Client: What is the target, and where is the site?

Consultant: It is a putative exported protein from Burkholderia, possibly just one domain. The site spans two helical stretches, the turn between them and a neighbouring loop.

Client: The target sequence is: MAKLAATVAGMHVIVAMTGKTAEVEITVYPVGQPQRRQPAVVKVQEYLDAGVSVEMILQHAMHLASTTVRTVAARHSVSALPEST

My starting antibody Fv, numbered sequentially along each chain, is: VH: QVQLVQSGGEVKKPGASVKVSCKASGYTFTIRNISWVRQAPGQGLEWMGWIFLKFDATKYAQKVQGRVSMTIDTHTSTANMELRSLRSDDTAVYYCAKLLRIIGSSGTYYYPIVWGQGTTVTVSS VL: DVVMTQSPLSLPVTLGQPASISCRSSQSVLNIFGDNYLSWFQQRPGQSPRRLIYKASNRDSGVPDRFSGSGSGTDFTLKISRVEAEDVGVYYCMQNHGNTATFGGGTKVEIK

A model of the two together, with the target as the first chain:
Amino acid sequence: MAKLAATVAGMHVIVAMTGKTAEVEITVYPVGQPQRRQPAVVKVQEYLDAGVSVEMILQHAMHLASTTVRTVAARHSVSALPEST
Amino acid sequence: QVQLVQSGGEVKKPGASVKVSCKASGYTFTIRNISWVRQAPGQGLEWMGWIFLKFDATKYAQKVQGRVSMTIDTHTSTANMELRSLRSDDTAVYYCAKLLRIIGSSGTYYYPIVWGQGTTVTVSS
Amino acid sequence: DVVMTQSPLSLPVTLGQPASISCRSSQSVLNIFGDNYLSWFQQRPGQSPRRLIYKASNRDSGVPDRFSGSGSGTDFTLKISRVEAEDVGVYYCMQNHGNTATFGGGTKVEIK
């Protein structure tokens, strides 16, 4: 199993590949709470076939997951305004 | 059915830059990945780098890191490789290559590689 | 960087006889799926390269079955069971296990 983990905007973010299927499992849950959700699954066989390494796939999946978490957190802020330019 | 057509050969002086283009034709999909490989006269193949747009993934060989830029224009289905600060040992044939994904008659995927015809870049003083 | 070492550098062969080309990597190319990210390429005189084998042992579409690949980890072999005139050219191994790729130095196959 290969994985990366980070804390982003009060959430644990975990991206992992088991080596059994060409799938990245993405898990997001609040810090201080148990994991209770099914992980999201992204199929990545075509990227492995294209020569994208497991390490790069995980780093990119972490980047996408973290960006999503930050975007959702920003939308729940009542002080947030759309950024101009 | 897919062809990769590269730009014409170039002669450059040391310190100049070169831009080699690689355009897909006969293809119903936009180019989203490309690899670049070069071959100096009488020498073996040398991987230069690759770009894979979906993951915003671009990687370059250490030997050319800092001097090379690879881009894909999906609107024109054209990949470009720019090599700066040219040296005489950059004299080579430059190839682009693309991994395809094709569904065979049994429903099994095949992943052939299509290569461009090569672009000769000569760096001489 | 992962160094790929091929042997022999030159391989004169008799038509109809087998040929064998060796490739060794300085690091394992085996990933977490048990796949070896090792490919074999052929370059005929005056032509662009052509991939023959991917993931150590899988023939690409349209590659004759006289070509076969074997090996795991660091040691790999390309075999041609019966060499034909069209097999003349230079053969390269390549690894792409990590974030970059490296080619071996090549093996020139000639008819003697």

Consultant: All structures and binding effects here are computed, not measured.

Client: Aspartate in place of VL Gly98, which grazes target Ser53: keep or toss, binding-wise?

Consultant: Keep; predicted binding improves, making this the current lead. Asp98 only brushes target Gly51 and Ser53, but VL Tyr37 gains hydrogen bonds to target Gln45 and Asp49, so the benefit may be indirect.

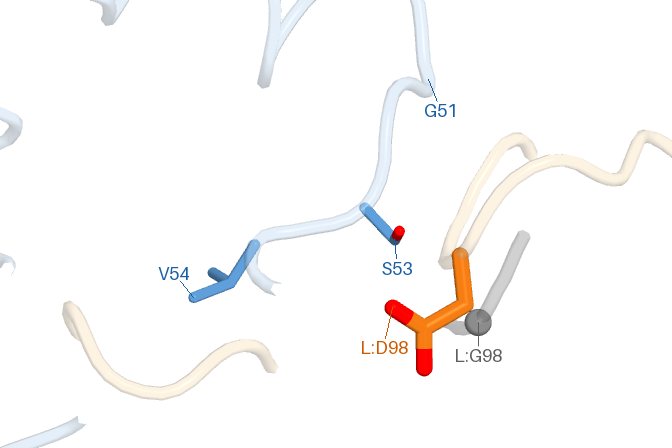
VL Asp98 (orange) replaces glycine (gray) near target Gly51, Ser53 and Val54 (blue). Dashes in these pictures mark polar contacts in a single prediction; the text goes by what most predictions agree on, which may be fewer bonds.

Client: VH Phe55 packs against target Tyr47, Val52, Met56, Ile57 and His60, VH Ala57 against Met56, and VL Phe33 against the target's Met17–Ala22 stretch and Leu48. Could valine, glutamate and leucine, respectively, tighten the hold?

Consultant: No, a far looser hold is predicted, with no reliable pose. Losing two aromatic rings and putting charge beside a methionine may all contribute.

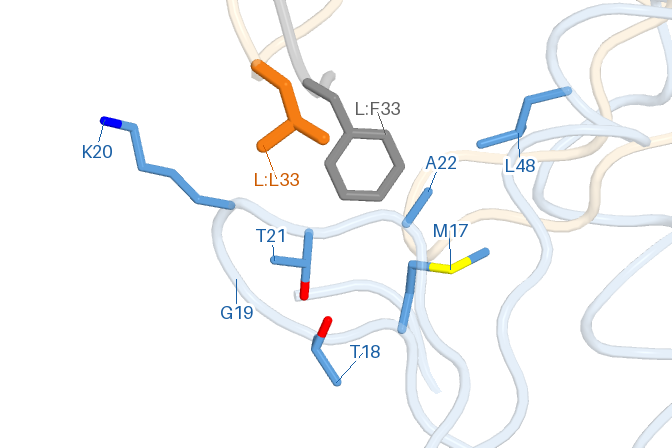
VL Leu33, overlaid on the lead's pose, beside target Met17–Ala22 and Leu48.

Client: VH Lys54 touches target Tyr47 and His60, and VH Leu99 touches Ala50. Should isoleucine and arginine, respectively, keep, gain or lose binding?

Consultant: Likely gain, and both are carried forward. Ile54 retains Tyr47 packing and a backbone hydrogen bond to His60, while Arg99 forms a salt bridge with target Asp49. Charge pairing plausibly helps, though neither mutation is isolated.

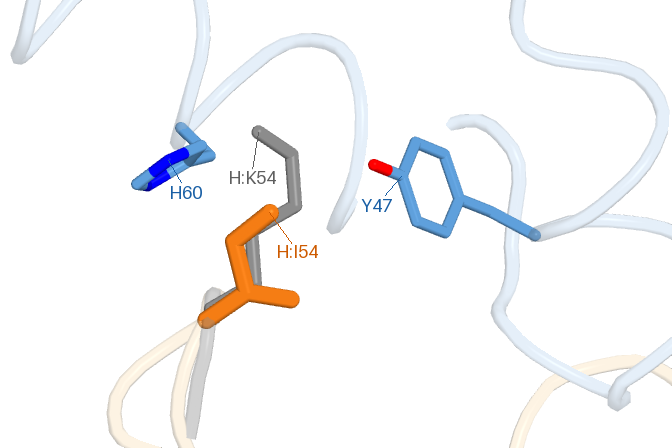
VH Ile54 in place of lysine, beside target Tyr47 and His60.

Client: Threonine in place of VH Phe55, on its hydrophobic patch, and tyrosine in place of VL Lys55, which pairs with target Asp49: keep or toss?

Consultant: Toss; predicted binding worsens sharply, and no convincing pose emerges. Either the lost ring or the lost salt bridge could be responsible.

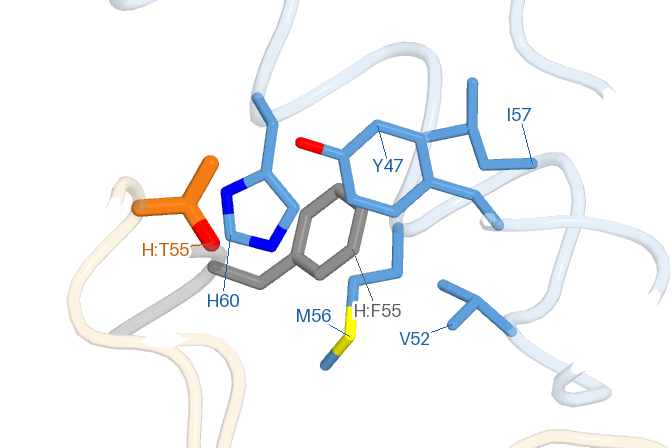
VH Thr55 with target Tyr47, Val52, Met56, Ile57 and His60.

Client: VH Pro112 has no steady contact, VL Phe33 lies against the target loop, and VL Asp35 hydrogen-bonds to target Gln45 near Asp49. Could arginine, tyrosine and asparagine, respectively, tighten the hold?

Consultant: No, the modelled hold stays similar, and the lead stands. Arg112 finds no partner, Tyr33 hydrogen-bonds to the backbone of target Thr18 and Thr21, and Asn35 sheds a repelling charge but only skims Gln45. Gains and losses may cancel.

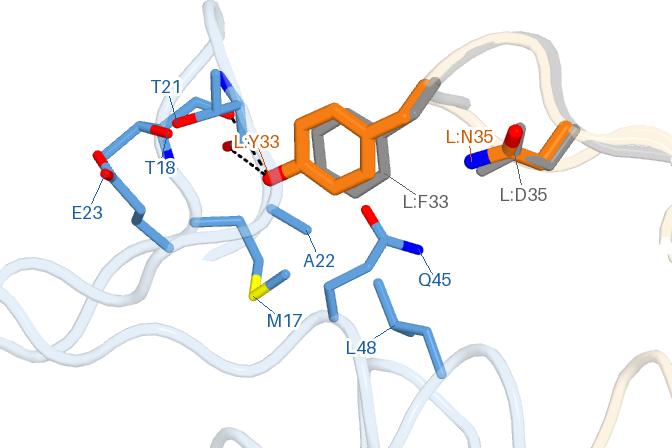
VL Tyr33 and Asn35 near target Thr18, Thr21, Gln45 and Leu48.

Client: Is tyrosine alone in place of VL Phe33, on that same loop, expected to keep, gain or lose binding?

Consultant: Likely keep it, so the lead is unchanged. Both backbone hydrogen bonds reappear, perhaps only repaying the cost of taking the hydroxyl out of water.

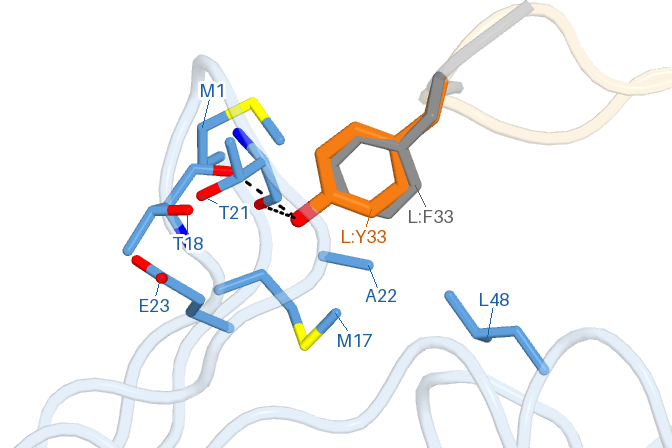
VL Tyr33 beside target Met17, Thr18, Thr21, Ala22 and Leu48.

Client: Asparagine in place of VL Asp98, whose backbone hydrogen-bonds to target Gly51: keep or toss?

Consultant: Either; predicted binding hardly moves, and aspartate stays. Asn98 rests against target Ser53, and the negative charge seems dispensable.

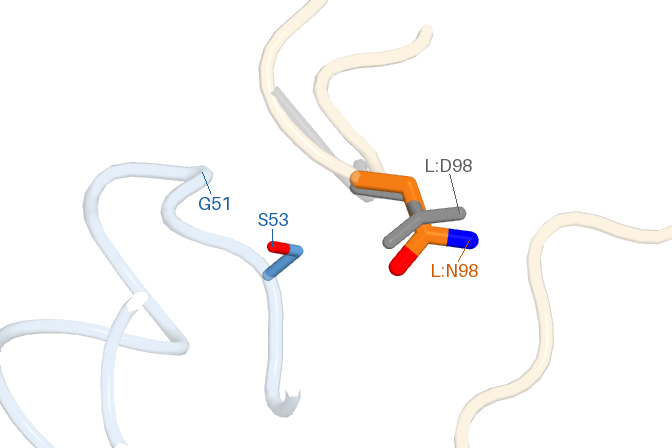
VL Asn98 beside target Gly51 and Ser53.

Client: VH Phe52 packs against target Tyr47, Ala50 and Val52, VH Arg99 pairs with Asp49, and VL Asn96 brushes Ala50 and Gly51. Could methionine, proline and methionine, respectively, tighten the hold?

Consultant: No, the computed hold is much looser, without a trustworthy pose. Proline removes a salt bridge and may distort its loop, but the blame cannot be apportioned.

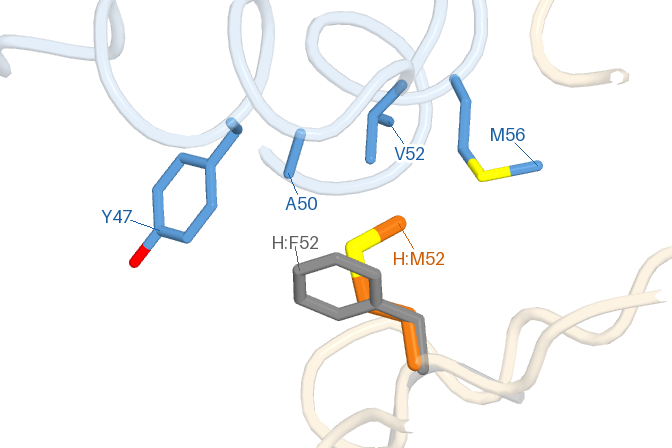
VH Met52, overlaid on the lead's pose, near target Tyr47, Ala50 and Val52.

Client: VL Asp98 and Asn99 both hydrogen-bond to target Gly51's backbone, and Asn99 also to Ser53. What is expected with arginine and threonine, respectively?

Consultant: Likely a large loss of binding, with no dependable pose. Bulky arginine or branched threonine might upset the close fit against the target's turn.

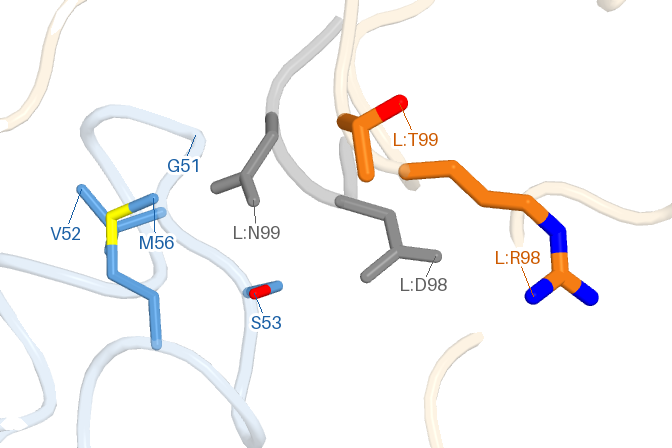
VL Arg98 and Thr99, overlaid on the lead's pose, near target Gly51 and Ser53.

Client: VL Ile32 has no steady contact, while VL Asn96 and Asp98 sit by target Gly51. Leucine, aspartate and serine in their respective places: keep or toss?

Consultant: Toss; predicted binding falls steeply, and the pose is unresolved. Asp96 might be repelled by nearby target Asp49, though that is conjecture.

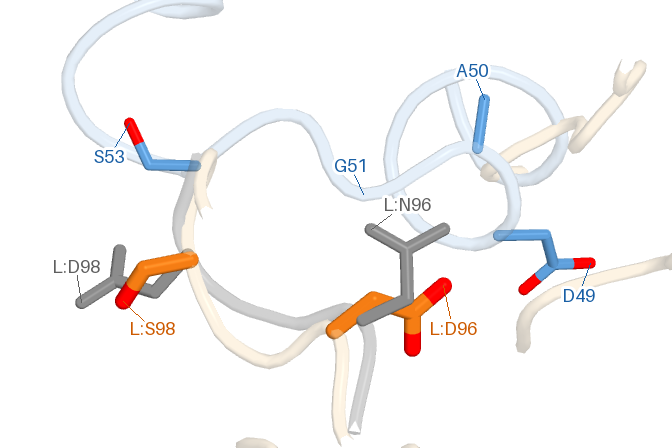
VL Asp96 and Ser98, overlaid on the lead's pose, near target Asp49–Gly51 and Ser53.

Client: Could isoleucine in place of VH Phe52, serine in place of VL Asp35 and glycine in place of VL Asp98 tighten the hold? The old residues meet the target around Val52, Gln45 and Gly51, respectively.

Consultant: No, a much looser hold is predicted. Ile52 just reaches Val52, Ser35 leaves Gln45, and Gly98 lacks the backbone hydrogen bond. These losses probably add up.

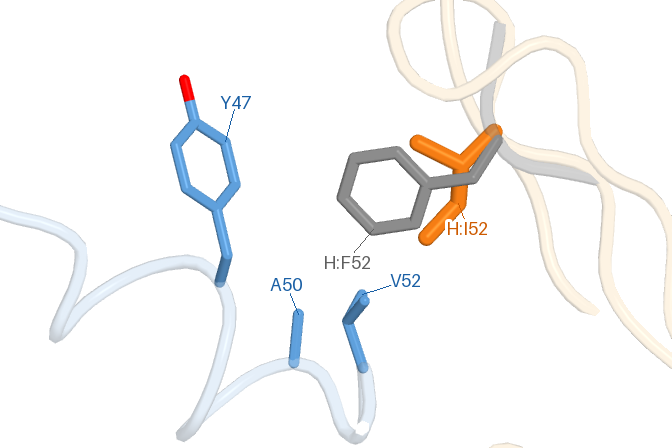
VH Ile52 with target Tyr47, Ala50 and Val52.

Client: VL Tyr37 hydrogen-bonds to target Gln45 and Asp49 and packs against Leu48 and Asp49. Should phenylalanine there keep, gain or lose binding?

Consultant: Likely lose a great deal. Phe37 retains only the Leu48 contact, and VH Arg101's salt bridge to target Glu46 also goes. Since only a hydroxyl is removed, it appears to anchor this region.

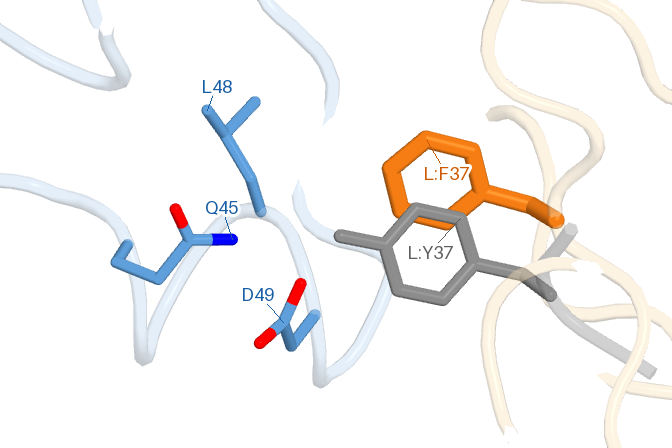
VL Phe37 beside target Gln45, Leu48 and Asp49.

Client: Methionine in place of VH Phe52, tyrosine in place of VL Phe33 and asparagine in place of VL Asp35: keep or toss? The originals touch the target around Val52, the loop and Gln45, respectively.

Consultant: Keep; predicted binding improves, and all three join the current lead. Met52 touches only Val52, Tyr33 makes its two backbone hydrogen bonds, and Asn35 skims Gln45. VH Arg99 gains a hydrogen bond to target Glu46's backbone. The VL pair is neutral alongside VH Arg112, so flexible Met52 may let the interface settle, but it is never tested alone.

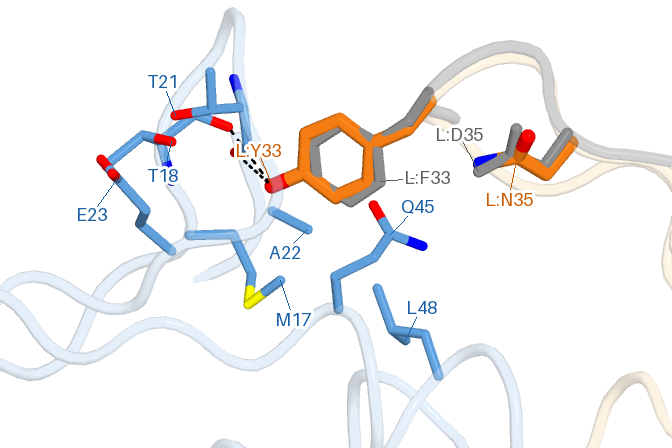
VL Tyr33 and Asn35 with target Thr18, Thr21, Gln45 and Leu48.

Client: VL Tyr33 lies on the target loop, VL Tyr37 bonds to Gln45 and Asp49, and VL Asn96 touches Gly51. Could lysine, aspartate and leucine, respectively, tighten the hold?

Consultant: No, the modelled hold is far looser, with no credible pose. Both rings and their hydroxyls go, and Asp37 would presumably repel target Asp49.

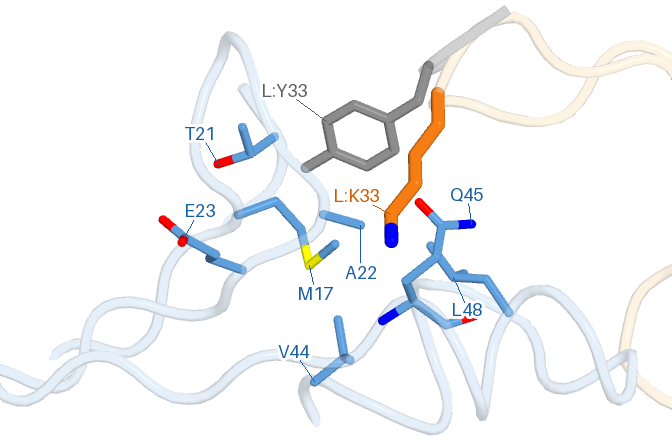
VL Lys33, overlaid on the lead's pose, near target Met17, Thr21, Ala22 and Leu48.

Client: VH Ile54 packs against target Tyr47, with a backbone hydrogen bond to His60. What is expected of methionine there?

Consultant: Likely similar binding, so isoleucine stays. Both contacts persist, as they do with lysine, suggesting a tolerant position.

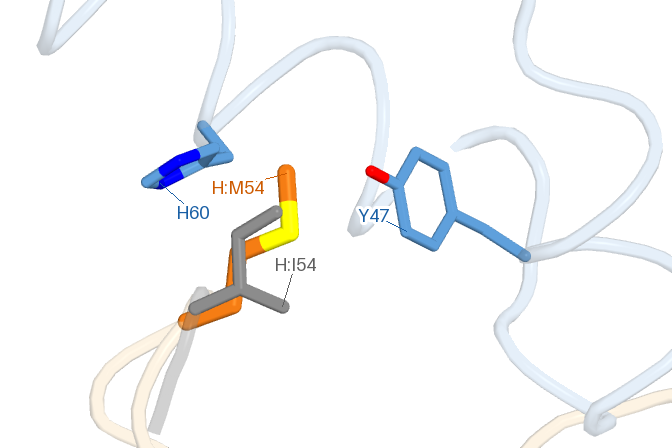
VH Met54 beside target Tyr47 and His60.

Client: Aspartate in place of VL Tyr33, on the target loop, and methionine in place of VL Asn96, against Gly51: keep or toss?

Consultant: Toss; predicted binding worsens greatly, and the pose changes. Asp33 merely brushes target Ser53, and Met96 has no steady contact. Losing the ring may release the loop, though both mutations could matter.

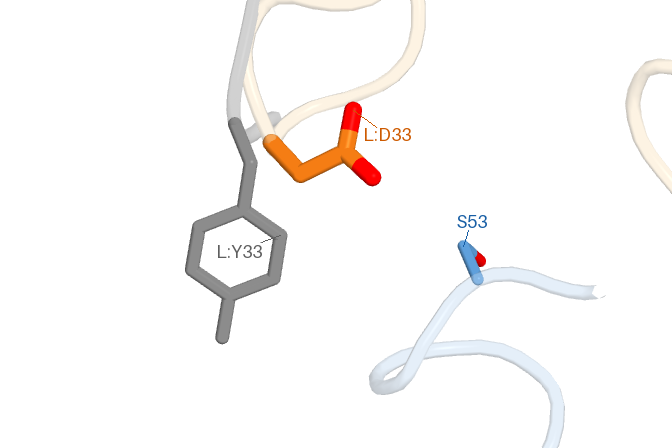
VL Asp33 near target Ser53, with the old binder overlaid on the mutant's pose.

Client: Which design is best overall?

Consultant: The one with VH Met52, Ile54 and Arg99 and VL Tyr33, Asn35 and Asp98. It is predicted to bind far better than the start, with moderate confidence in its interface. Its sequence is: VH: QVQLVQSGGEVKKPGASVKVSCKASGYTFTIRNISWVRQAPGQGLEWMGWIMLIFDATKYAQKVQGRVSMTIDTHTSTANMELRSLRSDDTAVYYCAKRLRIIGSSGTYYYPIVWGQGTTVTVSS VL: DVVMTQSPLSLPVTLGQPASISCRSSQSVLNIYGNNYLSWFQQRPGQSPRRLIYKASNRDSGVPDRFSGSGSGTDFTLKISRVEAEDVGVYYCMQNHDNTATFGGGTKVEIK

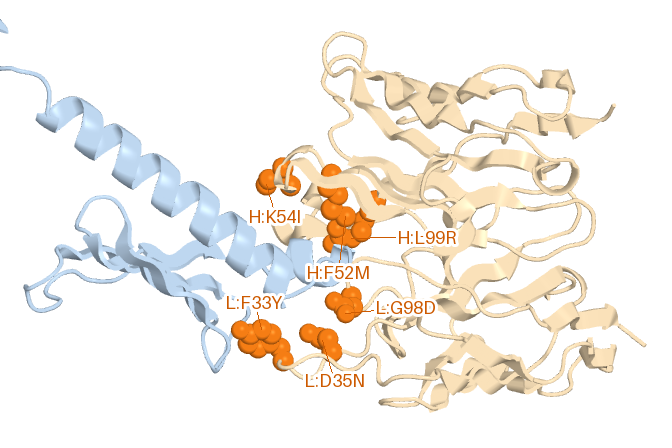
The final complex, with target pale blue, binder pale orange and changed side chains as orange spheres.

Client: What does this target want from a binder?

Consultant: The predictions favor tyrosine at VL 37, its hydroxyl serving target Gln45 and Asp49, and positive side chains around target Glu46 and Asp49, from VH Arg99, VH Arg101 and VL Lys55. They favor phenylalanine at VH 55 on the patch around target Tyr47 and Met56, and phenylalanine or tyrosine at VL 33 on the loop. The target's Gly51–Ser53 turn suits asparagine at VL 96 and 99, with aspartate or asparagine at VL 98. VH 54 accepts isoleucine or methionine, and VH 52 accepts methionine in the final combination.

They argue most clearly against removing VL Tyr37's hydroxyl. Giving up the other two rings, removing positive charge near Asp49 or adding acid there, and crowding the turn also look unfavorable, though that evidence comes from combined mutations.